Nanobody side chains against a Chloroflexales response regulator

The site on this response regulator from Chloroflexales posed a problem of mixed chemistry. Across its helices and loops, isoleucine and methionine lay among glutamate, glutamine, serine and threonine, so a binder had to displace water from oily and polar groups together. All structures and binding effects described here were predicted by computation, and none should be taken as a laboratory result.

The target sequence, possibly one domain of the full protein, was: MASVLIVEDDWMHRDFLVRLLQIKGYEVRVAVSGEDAISDIGHHMPDAVVLDMGLPGISGYQVAHMIRTGAETNQIPIIALTAFALSEDYDRAMKAGCNAFETKPVDLDALHAKLQSLIAQRSASIS

The starting binder, a nanobody of 113 residues, was: DVQLQASGGGSVQAGGSLRLSCVASQNLSSNYVVGWYRQVPGSQRERVALILEDSTYYAGSVEGRFTISRDNAKNSIYLQMNNLKPEDSAVYYCRAFTFKSYWGQGTQVTVSS

A model of the two together, with the target as the first chain:
């Protein structure tokens, strides 16, 4: 059972993401801030992170960067969530170390497909 | 392990100022999130202010009144607290973390009306 950490400060968006991913069979954990996400990852590494880039305080870009600099965390798949789909947003997310992105409101089928692909690629690379 | 020593608390009347200091036992890399939390007895610790590189976070209740800063040459983290209110009374804890977290012992701030 693949585990996914959702990092999202808005309770309504968070609730929807949790419900949708649980229906797809993921074990879902949540963090409501960037600092909570960092603490959660340090306690128990997920198989993937779905990361709101517009977090207040410590931004999603900073969280992604920190994940990529950690010796044990640097290969965790990260899917960025953004309210905007400008090329600058995509470039910033990828430069921060995200593997893919989705715009809000989230297309569940697209999110699920990206999660499956990225998790499978990580497993193949580790072997 | 990193050890953190917080100081600078005390008693002050409302409208006054205090500056908290937190000294780390060793140099912290720029990847550390550093900052201040506070706790009133019987409540959970709440975030007050955090800094990571050039990015800062402030709780809404302190924004505009508190300023966090970091001096890497002195391994120190500061919280300048201006226009203090009685509801700012708490034990203030400094924290430094990446995927592992270090806490200071706390320093009491008491604001009387």
């Amino acid at each position: 059972m693949a585990s996914v950490l959702i990092v999202e400060d808005d309770w309504m968006h968070r609730d929807f993401l949790v419900r949708l991913l649980q229906i797809k069979g993921y074990e879902v954990r949540v963090a409501v801030s960037g600092e909570d996400a960092i603490s959660d990852i340090g306690h128990h590494m997920p198989d993937a992170v779905v990361l709101d880039m517009g977090l207040p305080g410590i931004s999603g870009y900073q969280v992604a960067h920190m994940i990529r600099t950690g010796a044990e965390t640097n290969q965790i798949p990260i899917i960025a969530l953004t309210a905007f789909a400008l090329s600058e947003d995509y470039d910033r997310a990828m430069k921060a170390g995200c593997n893919a992105f989705e715009t809000k409101p989230v297309d569940l089928d697209a999110l699920h497909a990206k999660l499956q692909s990225l998790i499978a690629q990580r497993s193949a690379s580790i072997s | 392990d990193v050890q953190l020593q917080a100081s600078g608390g005390g008693s002050v009347q409302a409208g006054g100022s205090l500056r908290l200091s937190c000294v780390a036992s060793q140099n912290l890399s720029s990847n550390y999130v550093v900052g201040w939390y506070r706790q009133v007895p019987g409540s959970q610790r709440e975030r007050v202010a955090l800094i990571l590189e050039d990015s800062t976070y402030y709780a809404g209740s302190v924004e505009g009144r508190f300023t966090i800063s970091r001096d890497n040459a002195k391994n120190s983290i500061y919280l300048q607290m201006n226009n203090l209110k009685p509801e700012d009374s708490a034990v203030y804890y400094c924290r430094a973390f990446t995927f592992k977290s270090y806490w200071g012992q706390g320093t009491q701030v008491t604001v009387s009306s």

Numbering runs sequentially along each chain and follows no antibody scheme. Each mutant was made from the running best and compared with it. That was initially the starting design, which could not be placed on the target with confidence.

N31F, in the binder's CDR1 loop, came out behind in the prediction. It exchanged a small amide for an aromatic ring, but neither version had a reliable placement, so no contacts could explain the loss.

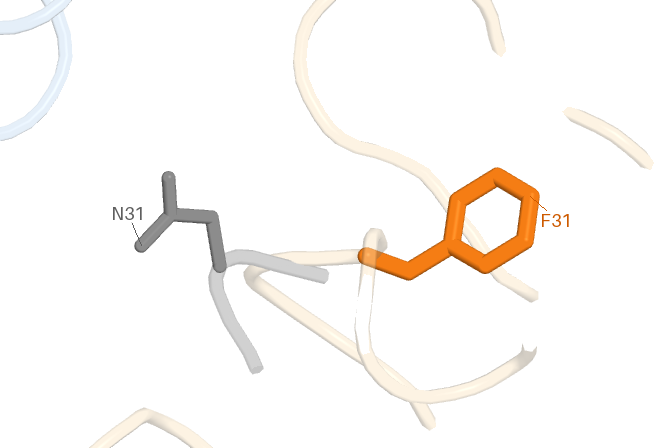
N31F with the old binder laid onto the new pose, the old side chain gray and the new one orange; target residues, blue in close-ups, were too distant to be drawn. The close-ups each come from a single predicted structure, whose polar contacts are dashed; the text goes by what most predictions agree on, which may be fewer bonds.

In CDR2, L50Q also fell behind the starting design. The binding mode was unsettled before and after the change. Giving up a nonpolar side chain for a polar one may have been the cost, though that was an inference from chemistry alone.

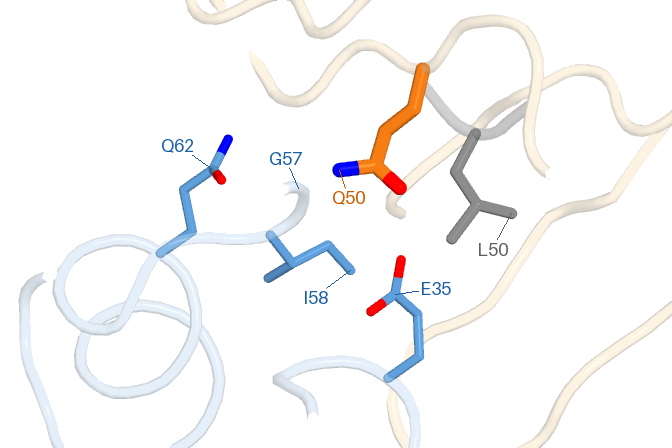
L50Q with target residues E35, G57, I58 and Q62.

The prediction put F99G, in CDR3, behind the running best. Glycine removed the whole side chain and allowed the backbone more freedom. Either could have mattered, and with no dependable complex the two could not be separated.

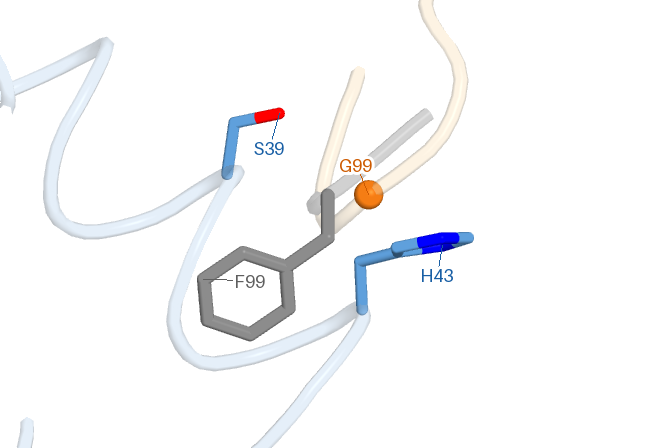
F99G with target S39 and H43, the old binder laid onto the new pose.

The CDR2 mutant S55V came out behind. It replaced a small hydroxyl-bearing side chain with a branched hydrocarbon, and the binder's position remained too uncertain to suggest a cause.

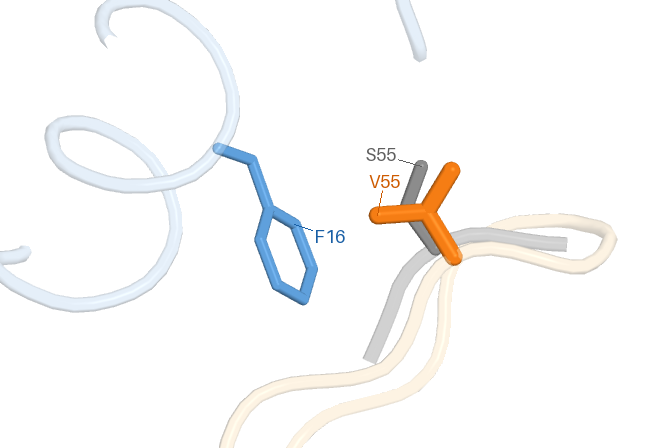
S55V with target F16, the old binder laid onto the new pose.

F99T finished behind in the prediction, again without a trustworthy pose. Threonine lacks the flexibility of glycine, so the two results at this CDR3 position together suggested that the missing ring was the common cost.

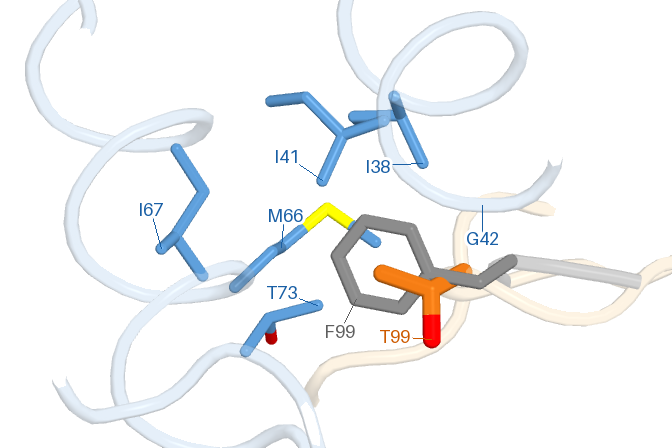
F99T with target I38, I41, G42, M66, I67 and T73.

V33A, in CDR1, came out about level with the starting design and was not kept. Trimming valine to a methyl group left the docking as uncertain as before.

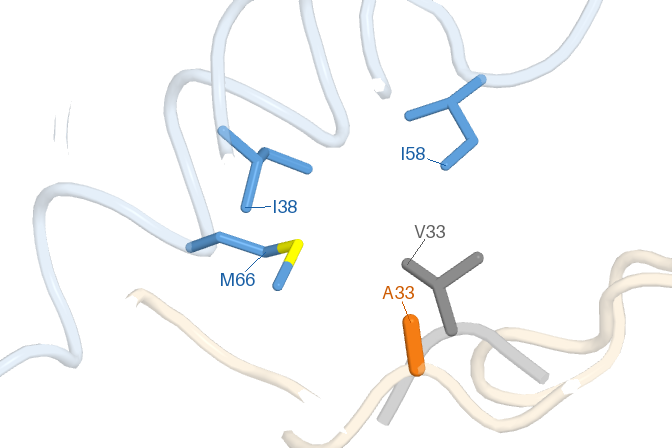
V33A with target I38, I58 and M66.

V33I came out far ahead in the prediction and became the running best. Where the valine version had no settled placement, the binder now took a defined one, with its I33 resting against target E35 and M66. Isoleucine keeps the branch that valine has next to the backbone and adds a carbon. That extra reach plausibly let it meet the methionine and the hydrocarbon stem of the glutamate, which the shorter valine and alanine may have been unable to do well.

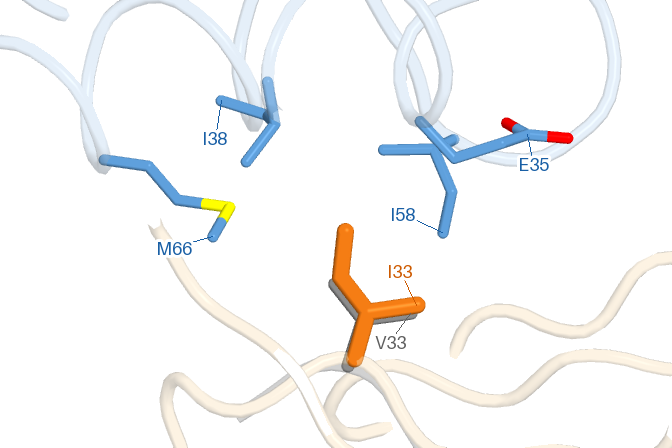
V33I with target E35, I38, I58 and M66.

L52Q, in CDR2, came out behind the new running best. The leucine had lain against target I58 and Q62. Glutamine formed hydrogen bonds to target Q62, including through backbone, and touched both Q62 and M66, but it gave up I58. The new bonds apparently did not repay the loss of that nonpolar contact and the cost of stripping water from an amide.

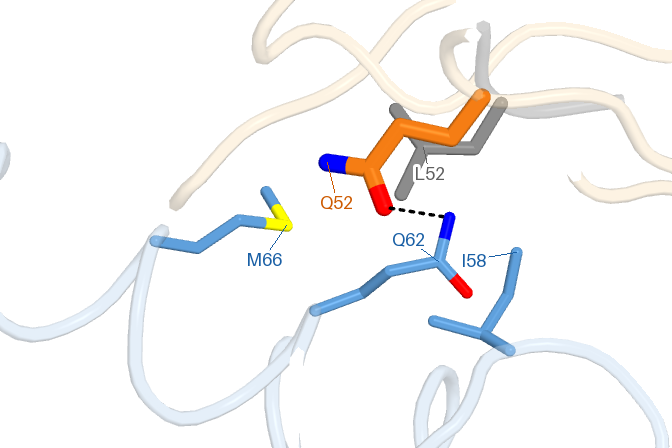
L52Q with target I58, Q62 and M66.

With I33P, the design dropped far behind in the prediction. Isoleucine's contacts with target E35 and M66 gave way to a complex that could no longer be modelled reliably. Proline has less reach, restricts the backbone and lacks an amide hydrogen, so it may have disturbed the shape of CDR1 as well as the packing.

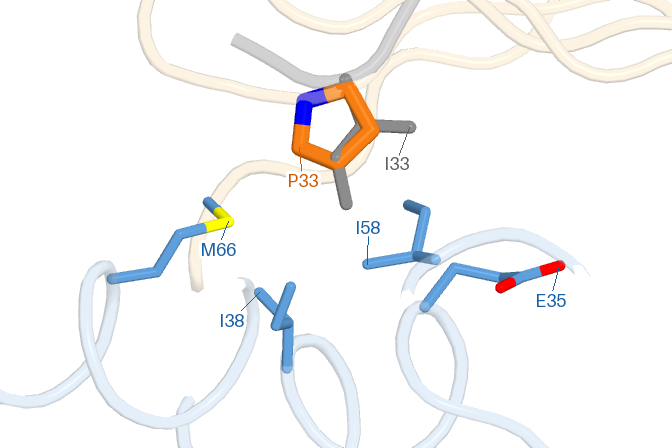
I33P with target E35, I38, I58 and M66.

N31Q ended roughly even with the running best, and asparagine stayed. Both amides only grazed target M66 and T69, and in the mutant the binder's I33 lost its contact with target E35. A longer side chain seemed to offer little at this peripheral CDR1 position.

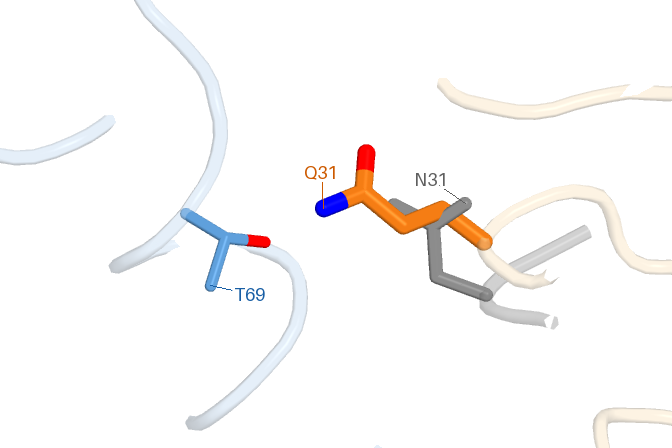
N31Q with target T69.

The CDR3 change F97Y came out far behind. Phenylalanine had sat against target E35 and I38, whereas the tyrosine mutant had no dependable placement. The only chemical difference was a hydroxyl at the tip of the ring, which suggested that the site had either no room for that group or no partner to satisfy it.

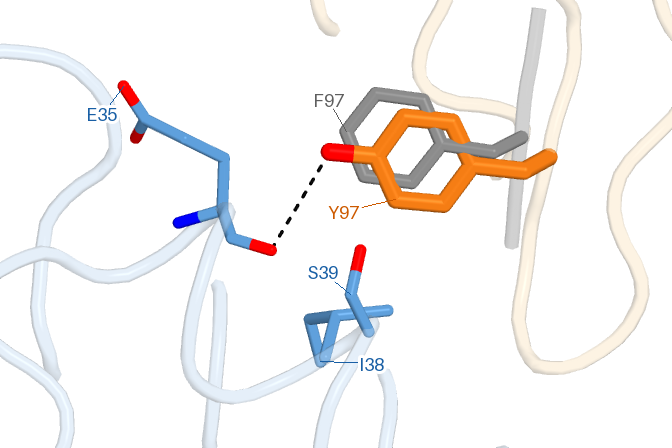
F97Y with target E35, I38 and S39.

F97L moved far ahead in the prediction and was carried forward with V33I. Leucine kept the contacts with target E35 and I38 and added S39. Elsewhere, binder I33 gained target I58 and binder L52 gained target M66, while binder R95 lost its hydrogen bond to target S39 and binder T98 eased away from target M66. A reasonable reading was that the smaller, nonaromatic side chain let neighbouring hydrophobic residues settle more closely. Crowding at this position would also fit the result with tyrosine.

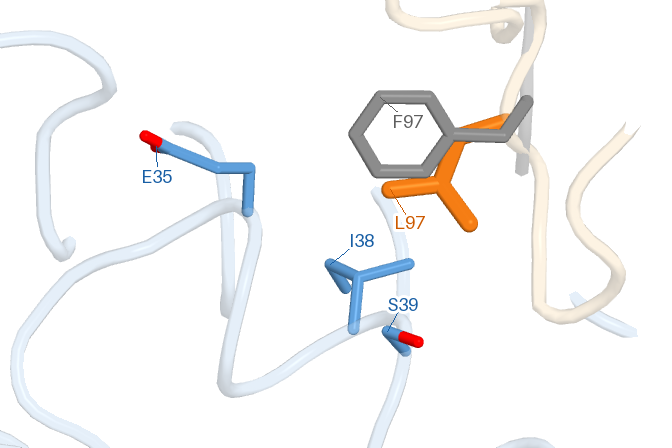
F97L with target E35, I38 and S39.

Next door in CDR3, T98N came out ahead and joined the running best. Threonine had only brushed target M66, and asparagine made similarly faint contact with target I38 and M66. These contacts did not explain the gain. Asparagine tolerates backbone turns that threonine disfavors, so an effect on loop shape was possible but unconfirmed.

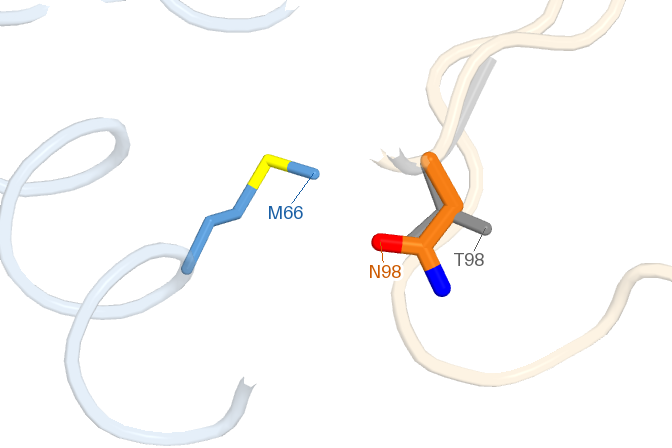
T98N with target M66.

The prediction placed L52F about level with the running best, so leucine was retained. Both side chains lay against target I58, Q62 and M66. Taken with the glutamine mutant, this suggested that nonpolar character mattered more than exact shape at this CDR2 position.

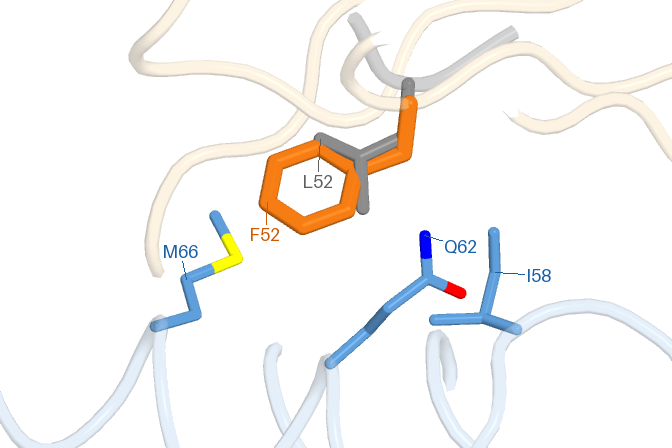
L52F with target I58, Q62 and M66.

Y57F, also in CDR2, came out about even and was not adopted. The binder's tyrosine had contacted target G57 and I58 and made a hydrogen bond to target Q62, while phenylalanine kept only the contact with G57. The hydroxyl therefore seemed to add little to predicted binding, perhaps because water could serve the glutamine about as well.

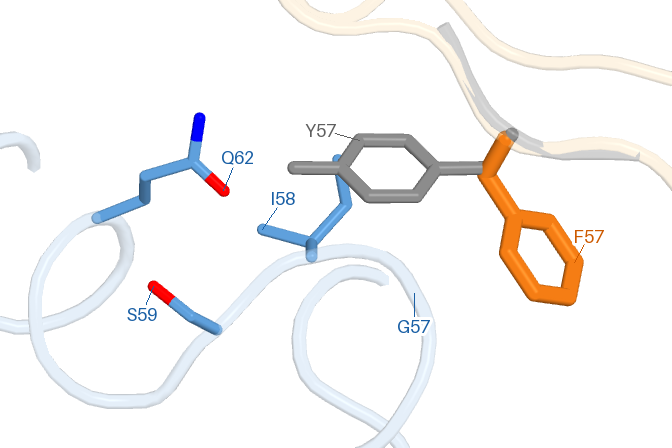
Y57F with target G57, I58, S59 and Q62.

I33F landed far behind in the prediction. The ring kept isoleucine's contacts with target E35, I58 and M66 and reached G34 and I38 as well. Binder N98 also settled against target M66, but binder L50 lost target I58. Although it touched more of the target, the bulky ring probably wedged into a space suited to something smaller and upset the packing beside it.

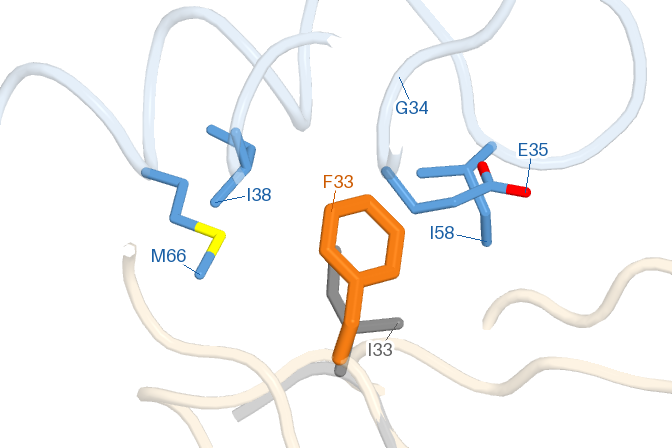
I33F with target G34, E35, I38, I58 and M66.

The mutant I33L came out behind. Leucine met the same target residues as isoleucine, E35, I58 and M66, yet binder L50 lost target E35 and I58, and binder L52 also lost I58. Because the two side chains are isomers, the result pointed to shape. Moving the branch outward in this CDR1 residue appeared to alter how CDR2 sat on the target.

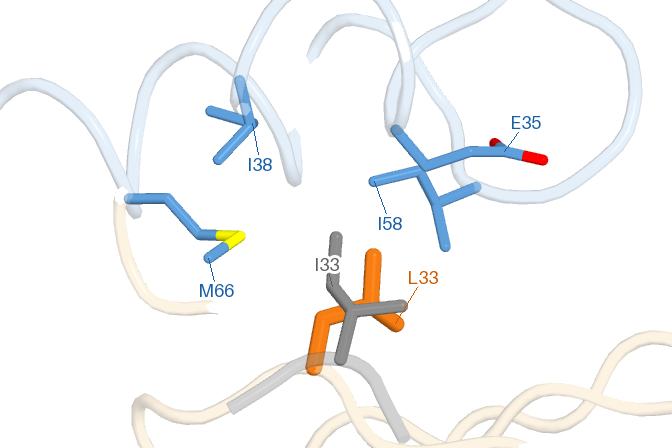
I33L with target E35, I38, I58 and M66.

S101Q, in CDR3, made no real difference in the prediction and was left out. Serine had no consistent contact with the target, and glutamine only skimmed target S39 and H43, presumably too lightly to matter.

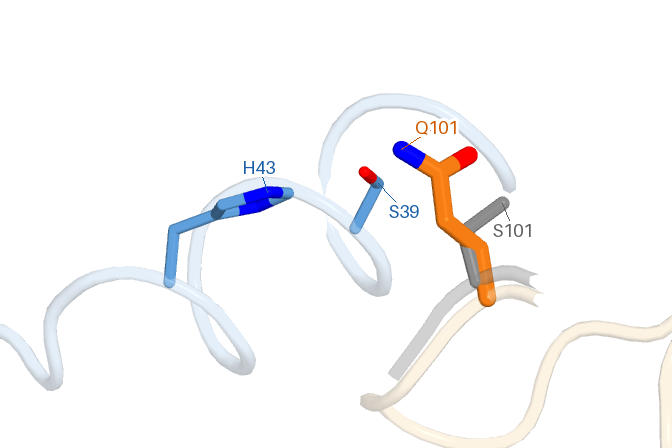
S101Q with target S39 and H43.

F99W came out behind the running best. Both rings lay against target I38, I41, G42, M66, I67 and T73, so the contacts alone did not account for the difference. The larger indole, with its polar NH, may have fitted this mostly nonpolar patch less comfortably than phenylalanine did.

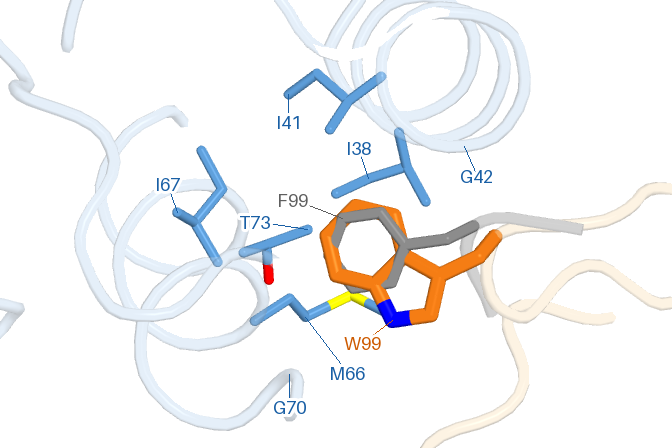
F99W with target I38, I41, G42, M66, I67, G70 and T73.

The best design overall carried V33I, F97L and T98N. It came out far ahead of the start in the prediction, and its interface was modelled with confidence.

Its sequence was: DVQLQASGGGSVQAGGSLRLSCVASQNLSSNYIVGWYRQVPGSQRERVALILEDSTYYAGSVEGRFTISRDNAKNSIYLQMNNLKPEDSAVYYCRALNFKSYWGQGTQVTVSS

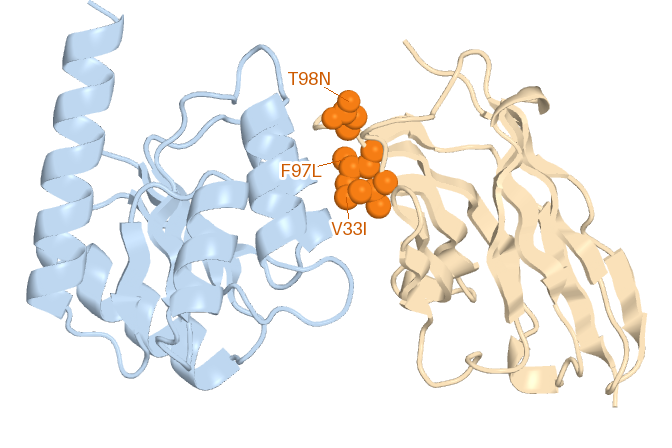
The whole final complex, with the target pale blue, the binder pale orange and the side chains that differ from the start shown as orange spheres.

In that model, binder I33, L50, L52 and Y57 gathered around target I58, with I33 and L52 also reaching target M66. Binder L97 lay along target E35, I38 and S39, and binder F99 covered the patch formed by target I38, I41, G42, M66, I67 and T73. Polar contacts accompanied this packing. The binder's framework residue R47 formed a salt bridge with target E35, and binder N31 made a hydrogen bond to target T69. The hydrogen bond from binder R95 to target S39, lost with F97L, was present again. Neither arginine was ever changed, so their contributions remained untested.

Against this target, the predictions favored closely fitted nonpolar side chains at the center of the interface: isoleucine at binder position 33, leucine at 97 and phenylalanine at 99. They favored leucine or phenylalanine at 52 and, on weaker evidence from an unsettled complex, leucine over glutamine at 50. Asparagine was preferred to threonine at 98 for reasons the contacts did not reveal. There was more latitude at the edges, where glutamine at 31 or 101 and phenylalanine at 57 changed little. The changes to avoid, by these predictions, were proline, phenylalanine or even leucine at 33, an aromatic ring at 97, a much smaller or a larger residue at 99, and trading hydrophobic contact for hydrogen bonds at 52.